The target is an armadillo repeat-containing domain-containing protein from Archelosauria, possibly a single domain of it: FICRCLLAGLRLLTNLSVTNNYHHMMTDAILCFLHLLSAGNERTQIQVLKVLVNLSANPAMTRHLLSAQAPSLLSLFDNCINKEILLRALMFAANLNENMKNEEGIITQNQYSEDSIFSLLFGHSTQYAQKLLCLLHHHDTEVKEQVAKIITQRRGDALRQNW

The starting design is a 63-residue minibinder: MFKEEVKETIEEIEELIEELEEKDLDDEEEVEIALKIMENFIRIFKENGGDLESPEFKDFFKD

The two are predicted to dock like this:
């Protein structure tokens, strides 16, 4: 019963997060979404990621998402993870990366905790990069294609740094 | 040891669902209610020791 109520609420939030109009009402809930993402069953994780992907597409939400603590986030990028979760987690990360390129001053690494989304995905640690390299060998073609696009984008960024 | 606070929180979730089903709500009201449902769900787990990764927590997700 309770799980069905939670999923009904999350589906509603997913639909209402398609536009940016109500994102400001969800900023205080980001930690709740991340708690559900770490502890929920696969249905809950998929539904929460749909909301998070919608929020991550909005540049106004970027700093709220990057500063949020999500110590279990990188576990979503393991080879054994359900592809519906994995593809959405990859899209979430790609949206945040794109928004950082368009927002000056977001990148201040000394202001982010070690467990923040910023530090886990874009900080000095190599853990996320290592998971992406492993996912290039994923059995699902759609996963491999998405990962290859992300890795290509990161290589392009590194080459520009040398110019 | 089952907690009385869990029963009260379940009743609050039931009332919020009834509100969604019985009222003609605008989008902002629907967002507020959906957020309250989620917060009450998480409150059940936080008040049970704050461990969202416990085996008991996973049993709640079976349904």

The site is mostly helical and hydrophobic. The binder's first helix lies against target Phe1, Ile2, Cys5 and Leu12. Its second helix covers a patch that includes target Leu6, Leu13, Tyr22, Met25, Phe33 and Leu36, and its tail loop reaches target Asn41.

All structures and binding outcomes here are computed rather than measured. Each variant mutates the best binder so far, called the template.

## Variant 1: F61L

Binder Phe61, in the tail, touches target Ala39, Gly40 and Asn41. The binder with F61L is predicted to match the template, which stays. Leucine keeps the Gly40 contact and a backbone hydrogen bond to Asn41, so the ring appears dispensable.

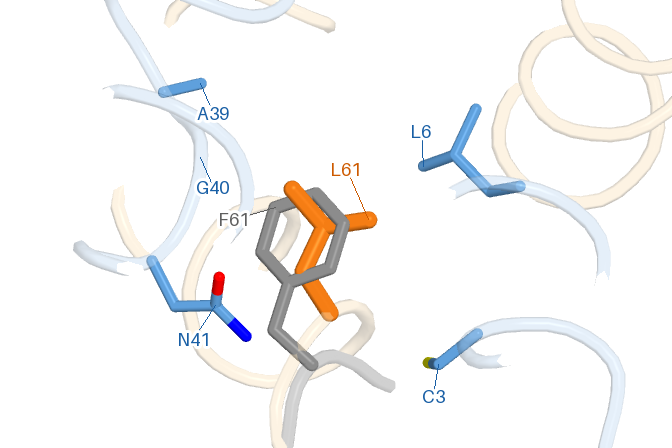
F61L near target Ala39, Gly40 and Asn41, with the old side chain gray, the new one orange and target residues blue. Each close-up shows one of several predicted models, with close polar atoms joined by dashes; the discussion ignores those that don't recur across predictions.

## Variant 2: E28P

Binder Glu28, early in the second helix, rests against target Tyr22 and Met25. With E28P, the predicted interaction suffers badly. No reliable bound arrangement emerges. Proline restricts the backbone and may distort this end of the helix.

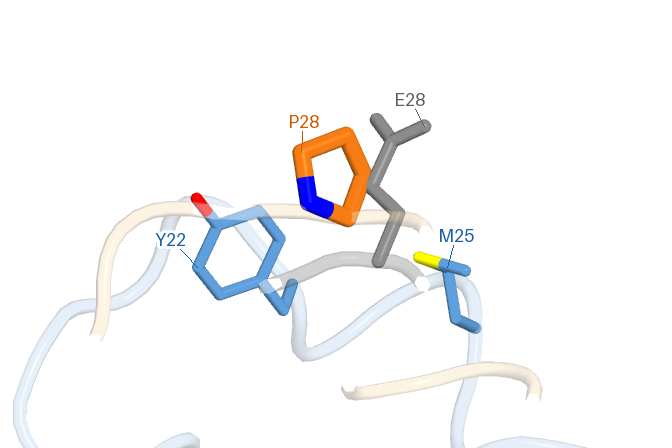
E28P beside target Tyr22 and Met25.

## Variant 3: I37F and E39D

In the binder's second helix, Ile37 contacts target Cys5, while Glu39 grazes target Cys32. Put simply, the pair is expected to make this binder stick less tightly. Phe37 meets target Gly9 and Leu13 instead, Asp39 has no stable partner, and the hydrogen bond from binder Phe61 disappears. The bulky ring may disturb how the helix sits.

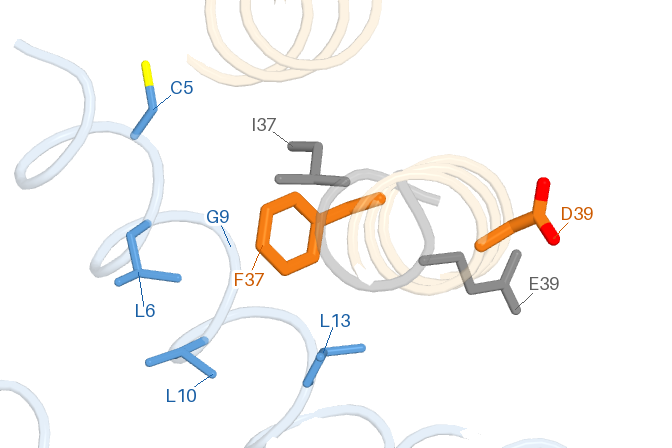
I37F and E39D near target Cys5, Gly9 and Leu13, with the old binder laid onto the new pose.

## Variant 4: L35Y and I37V

Binder Leu35 and Ile37 touch target Leu13 and Cys5, respectively. In this variant, predicted recognition of the target is far poorer. No dependable complex is found. Tyrosine may crowd a hydrophobic spot, though the shorter valine could also contribute.

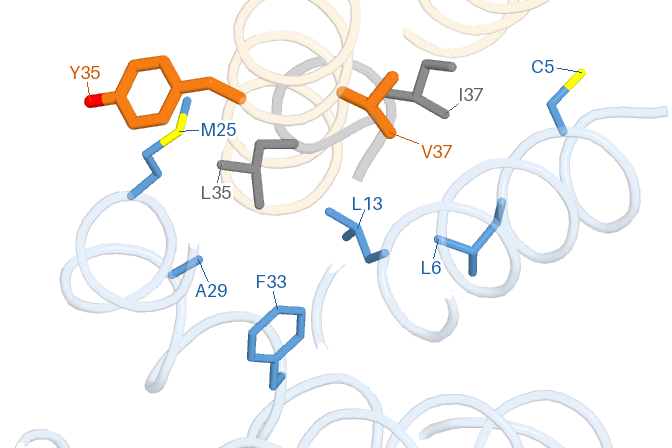
L35Y and I37V laid onto the earlier pose, near target Cys5, Leu13 and Met25.

## Variant 5: M38K and F57N

Binder Met38 nestles among target Leu6, Cys32, Phe33 and Leu36, while binder Phe57, in the tail, has no steady partner. The predicted effect of these mutations is weaker binding. The binder shifts, and Lys38 forms a salt bridge with target Asp28 and a hydrogen bond to the backbone of target Met25. These probably cannot repay the lost hydrophobic packing.

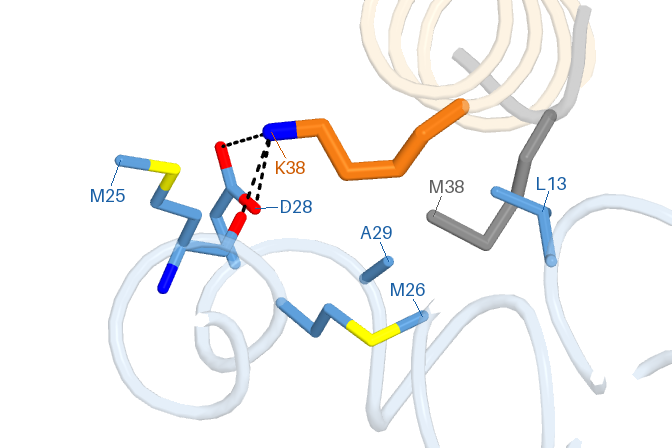
M38K near target Met25 and Asp28, with the old binder laid onto the new pose.

## Variant 6: E28D and A34P

Binder Glu28 touches target Tyr22 and Met25, and binder Ala34 fits against target Gly9, Leu12 and Leu13. The binder with both mutations is predicted to underperform the template by a wide margin. Its placement becomes uncertain. A mid-helix proline, which removes a backbone hydrogen bond, is the likelier cause.

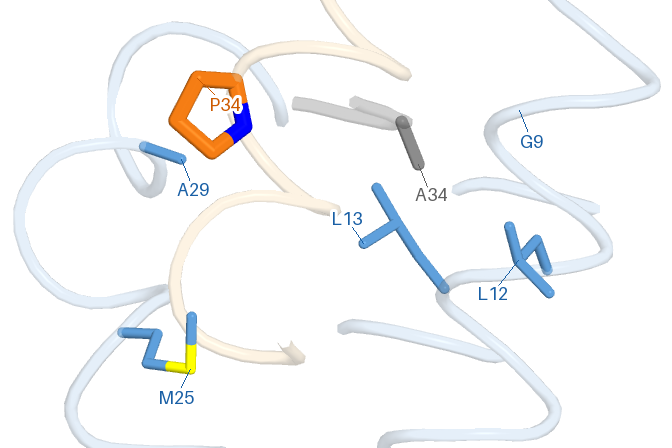
A34P laid onto the earlier pose, facing target Gly9, Leu12 and Leu13.

## Variant 7: I10N and D27T

Binder Ile10, in the first helix, contacts target Ile2. Binder Asp27, in the second, touches target Leu16 and hydrogen-bonds to target Tyr22. The modelled interaction suffers greatly in this variant. There is no trustworthy structure to inspect, but losing either the hydrophobic contact or the hydrogen bond could be responsible.

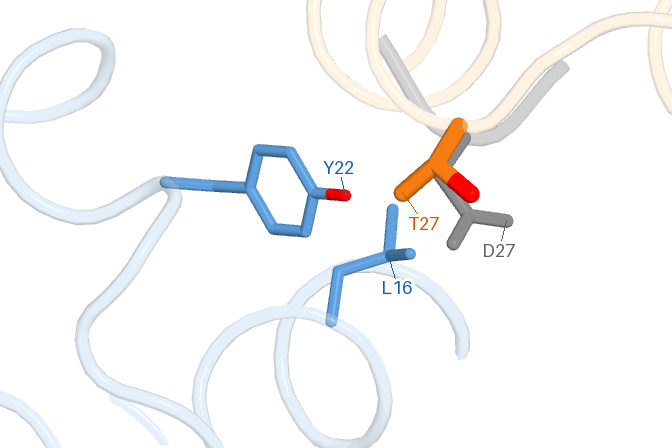
D27T beside target Leu16 and Tyr22.

## Variant 8: E14R and I17Y

On the binder's first helix, Glu14 touches target Phe1 and Ile17 touches target Cys5. Put simply, these mutations are predicted to make the binder stick more tightly. Arg14 still meets Phe1, while Tyr17 spans target Phe1, Cys5 and Ala8. Either the charge reversal or the altered packing could help, and both mutations enter the template.

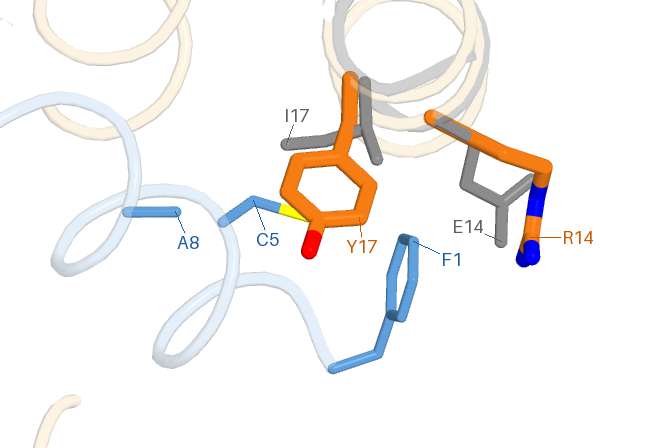
E14R and I17Y against target Phe1, Cys5 and Ala8.

## Variant 9: K58L and F61W

In this template's tail, Lys58 touches target Ala39, and Phe61 contacts target Leu36, Ala39 and Gly40. In the variant, predicted recognition is about the same, so the template stays. Leu58 loses its contact and Trp61 lies against target Gly40 and Asn41. Extra hydrophobic bulk here seems to add little.

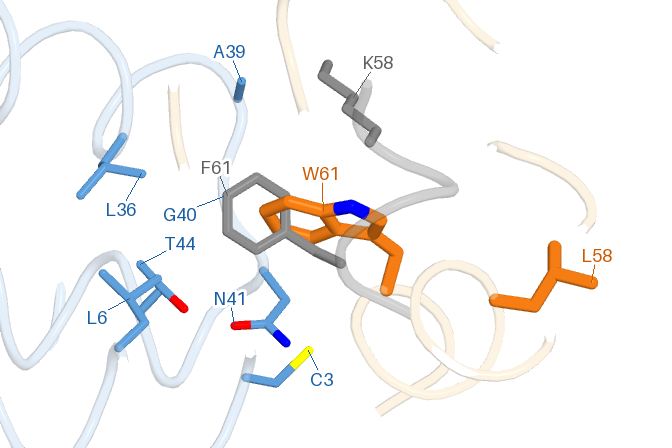
K58L and F61W near target Leu36, Ala39, Gly40 and Asn41.

## Variant 10: F45E

Binder Phe45, late in the second helix, makes no consistent contact with the target. The predicted effect of F45E is stronger binding. Glu45 hydrogen-bonds to target His35, and the backbone of binder Asp59 gains a bond to target Asn41. Trading an idle hydrophobic ring for a polar group with a partner plausibly explains the gain. F45E joins the template.

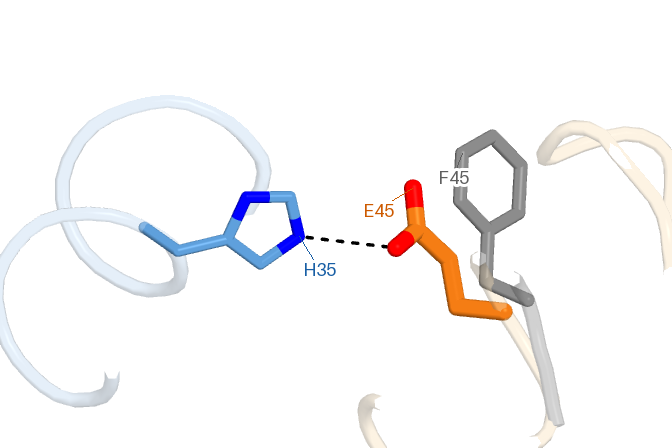
F45E beside target His35.

## Variant 11: Y17L and E56F

Binder Tyr17 rests on target Cys5 and Ala8, while Glu56, in the binder's tail, skims target Phe1, Ile2 and Cys3. The binder with these mutations is predicted to match the template, and neither is kept. Both new side chains touch the target only lightly, suggesting that the tyrosine ring is not essential.

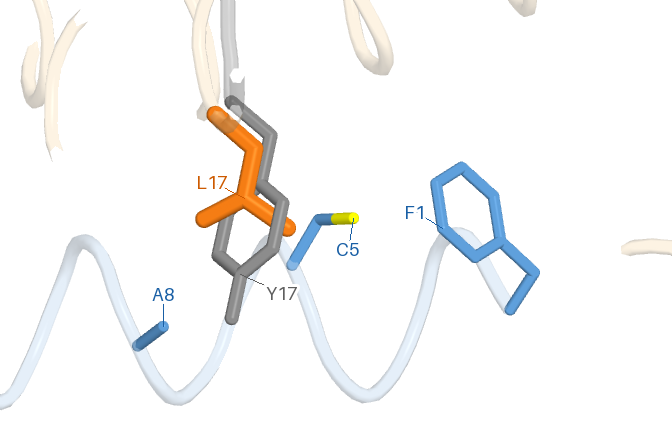
Y17L near target Phe1, Cys5 and Ala8.

## Variant 12: R14M and A34G

Binder Arg14 contacts target Phe1, and binder Ala34 contacts target Gly9 and Leu13. The computed interaction between the target and this variant suffers. Met14 still reaches Phe1, but Gly34 hardly meets the target. Glycine probably loosens both the packing and the helix, although losing arginine may matter too.

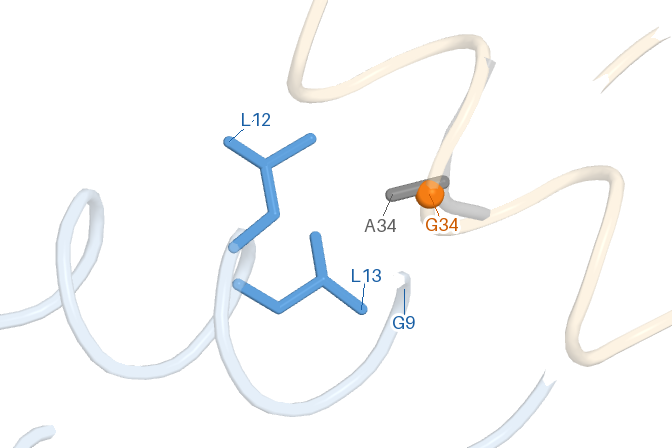
A34G opposite target Gly9, Leu12 and Leu13.

## Variant 13: L35R and F61Y

Binder Leu35 sits against target Leu13, and binder Phe61 against target Ala39. Put simply, the pair is expected to make the binder stick far less tightly. Arg35 finds no stable partner, and Tyr61 touches target Cys3. Since position 61 tolerates other changes, replacing the hydrophobic leucine with a charged residue is the likelier problem.

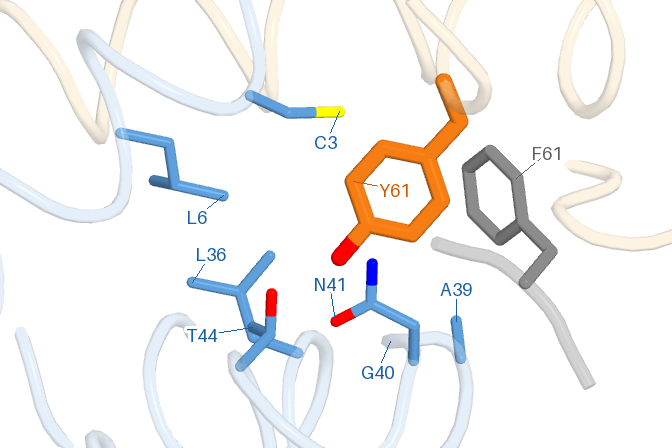
F61Y near target Cys3 and Ala39, with the old binder laid onto the new pose.

## Variant 14: R14M and M38R

Binder Arg14 touches target Phe1, and binder Met38 lies among target Leu6, Cys32, Phe33 and Leu36. In this variant, modelled recognition is poorer. The binder docks differently, with Met14 spreading over target Phe1, Arg4, Cys5 and Ala8, and Arg38 hydrogen-bonding to the backbone of target Met25. As with lysine, a charge at position 38 seems ill suited to the hydrophobic patch.

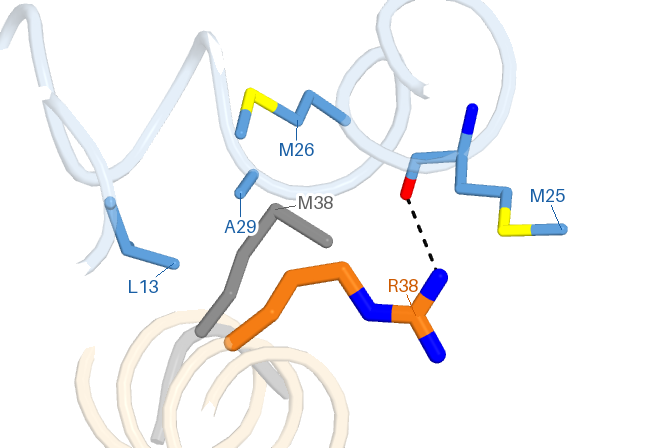
M38R near target Leu13 and Met25, with the old binder laid onto the new pose.

## Variant 15: E28I and E56I

Binder Glu28 contacts target Tyr22 and Met25, while binder Glu56 brushes the start of the target chain. Binding is predicted to get neither stronger nor weaker, so the template stands. Ile28 keeps the same partners, and Ile56 settles on target Ile2. Neither negative charge appears necessary.

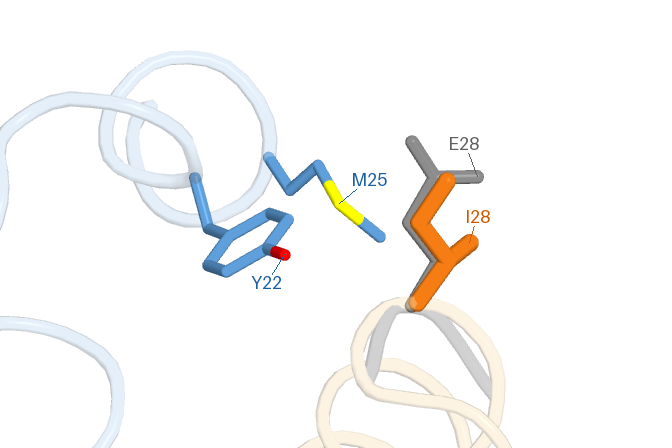
E28I against target Tyr22 and Met25.

## Variant 16: E32M and D59L

Binder Glu32, in the second helix, touches target Met25, and the backbone of binder Asp59 hydrogen-bonds to target Asn41. The binder with these mutations is expected to match the template, which is retained. Met32 still meets Met25, while Leu59 disengages and binder Phe60 loses contacts. The contacts do not explain why these losses are tolerated.

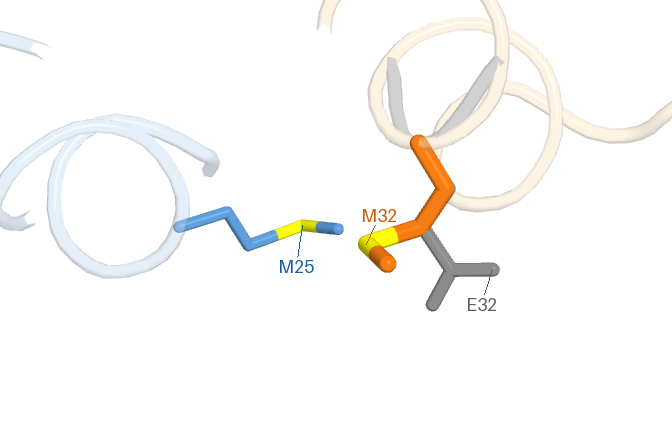
E32M beside target Met25.

## Variant 17: E39K and I42V

Binder Glu39 only grazes target Cys32, while binder Ile42, a helical turn away, contacts target Cys32, His35 and Leu36. The predicted interaction benefits from these mutations. Lys39 forms a salt bridge with target Asp28 and touches target Ala29, while Val42 keeps isoleucine's partners. The new charge pairing is a plausible cause, though it is not tested alone. Both mutations are carried forward.

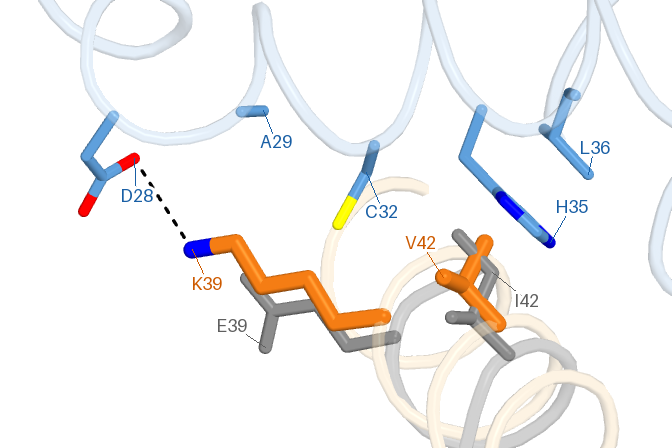
E39K and I42V near target Asp28, Cys32, His35 and Leu36.

## Variant 18: Y17K and F61H

Binder Tyr17 covers target Phe1, Cys5 and Ala8, while binder Phe61 now just skims target Ala39 and Asn41. In this variant, predicted recognition is essentially unchanged, and the template stays. Lys17 still contacts Cys5 and Ala8, presumably through its hydrocarbon stem, and His61 remains peripheral.

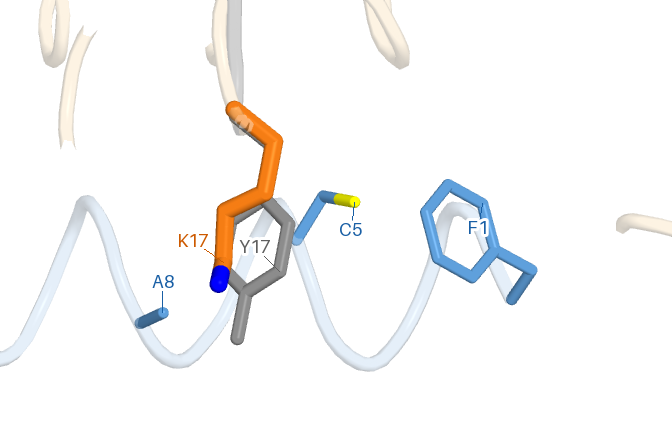
Y17K near target Phe1, Cys5 and Ala8.

## Variant 19: M38I and L52K

Binder Met38 contacts target Leu6, Cys32, Phe33 and Leu36, while Leu52, in the binder's loop, has no steady partner. The expected effect of these mutations is stronger binding. Ile38 meets target Leu10, Leu13 and Phe33, binder Leu35 gains target Met25 and Met26, and Lys52 stays unengaged. The branched hydrophobic isoleucine may seat the helix better, though its share cannot be separated from that of L52K. Both are kept.

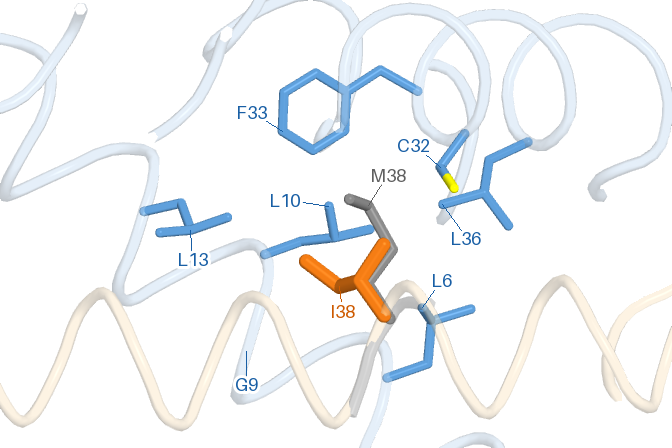
M38I among target Leu6, Leu10, Leu13 and Phe33.

## The final design

The best design is variant 19, carrying E14R, I17Y, M38I, E39K, I42V, F45E and L52K: MFKEEVKETIEEIRELYEELEEKDLDDEEEVEIALKIIKNFVRIEKENGGDKESPEFKDFFKD

It is predicted to bind far better than the starting design, with a confidently modelled interface.

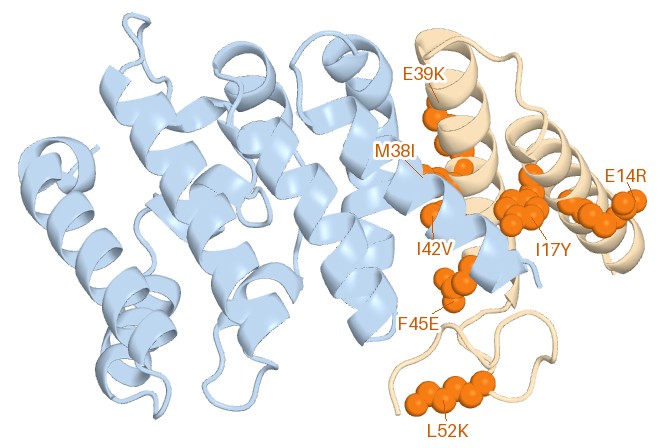
The final complex, with the target pale blue, the binder pale orange and the side chains that differ from the start as orange spheres.

## What this target wants

The predictions favor a hydrophobic face on the binder's second helix: small Ala34 against target Gly9, Leu35 and Ile38 around target Leu13, and Val42 by target Leu36. Binder Val31 and Phe41 also pack broadly, though neither is varied. At the edges, the predictions favor polar partners, with binder Asp27 meeting target Tyr22, Lys39 meeting target Asp28, and Glu45 meeting target His35. Of these, only Glu45 is tested alone.

On the binder's first helix, Arg14 and Tyr17 are favored as a pair, although position 17 also accepts leucine or lysine. Binder positions 56, 58, 59 and 61 in the tail appear permissive.

The predictions argue against proline in the second helix and, from paired mutations, against glycine at binder position 34, charge at 35 or 38, aromatic bulk at 35 or 37, and combining I10N with D27T. A new salt bridge seems most useful when it leaves the hydrophobic center intact.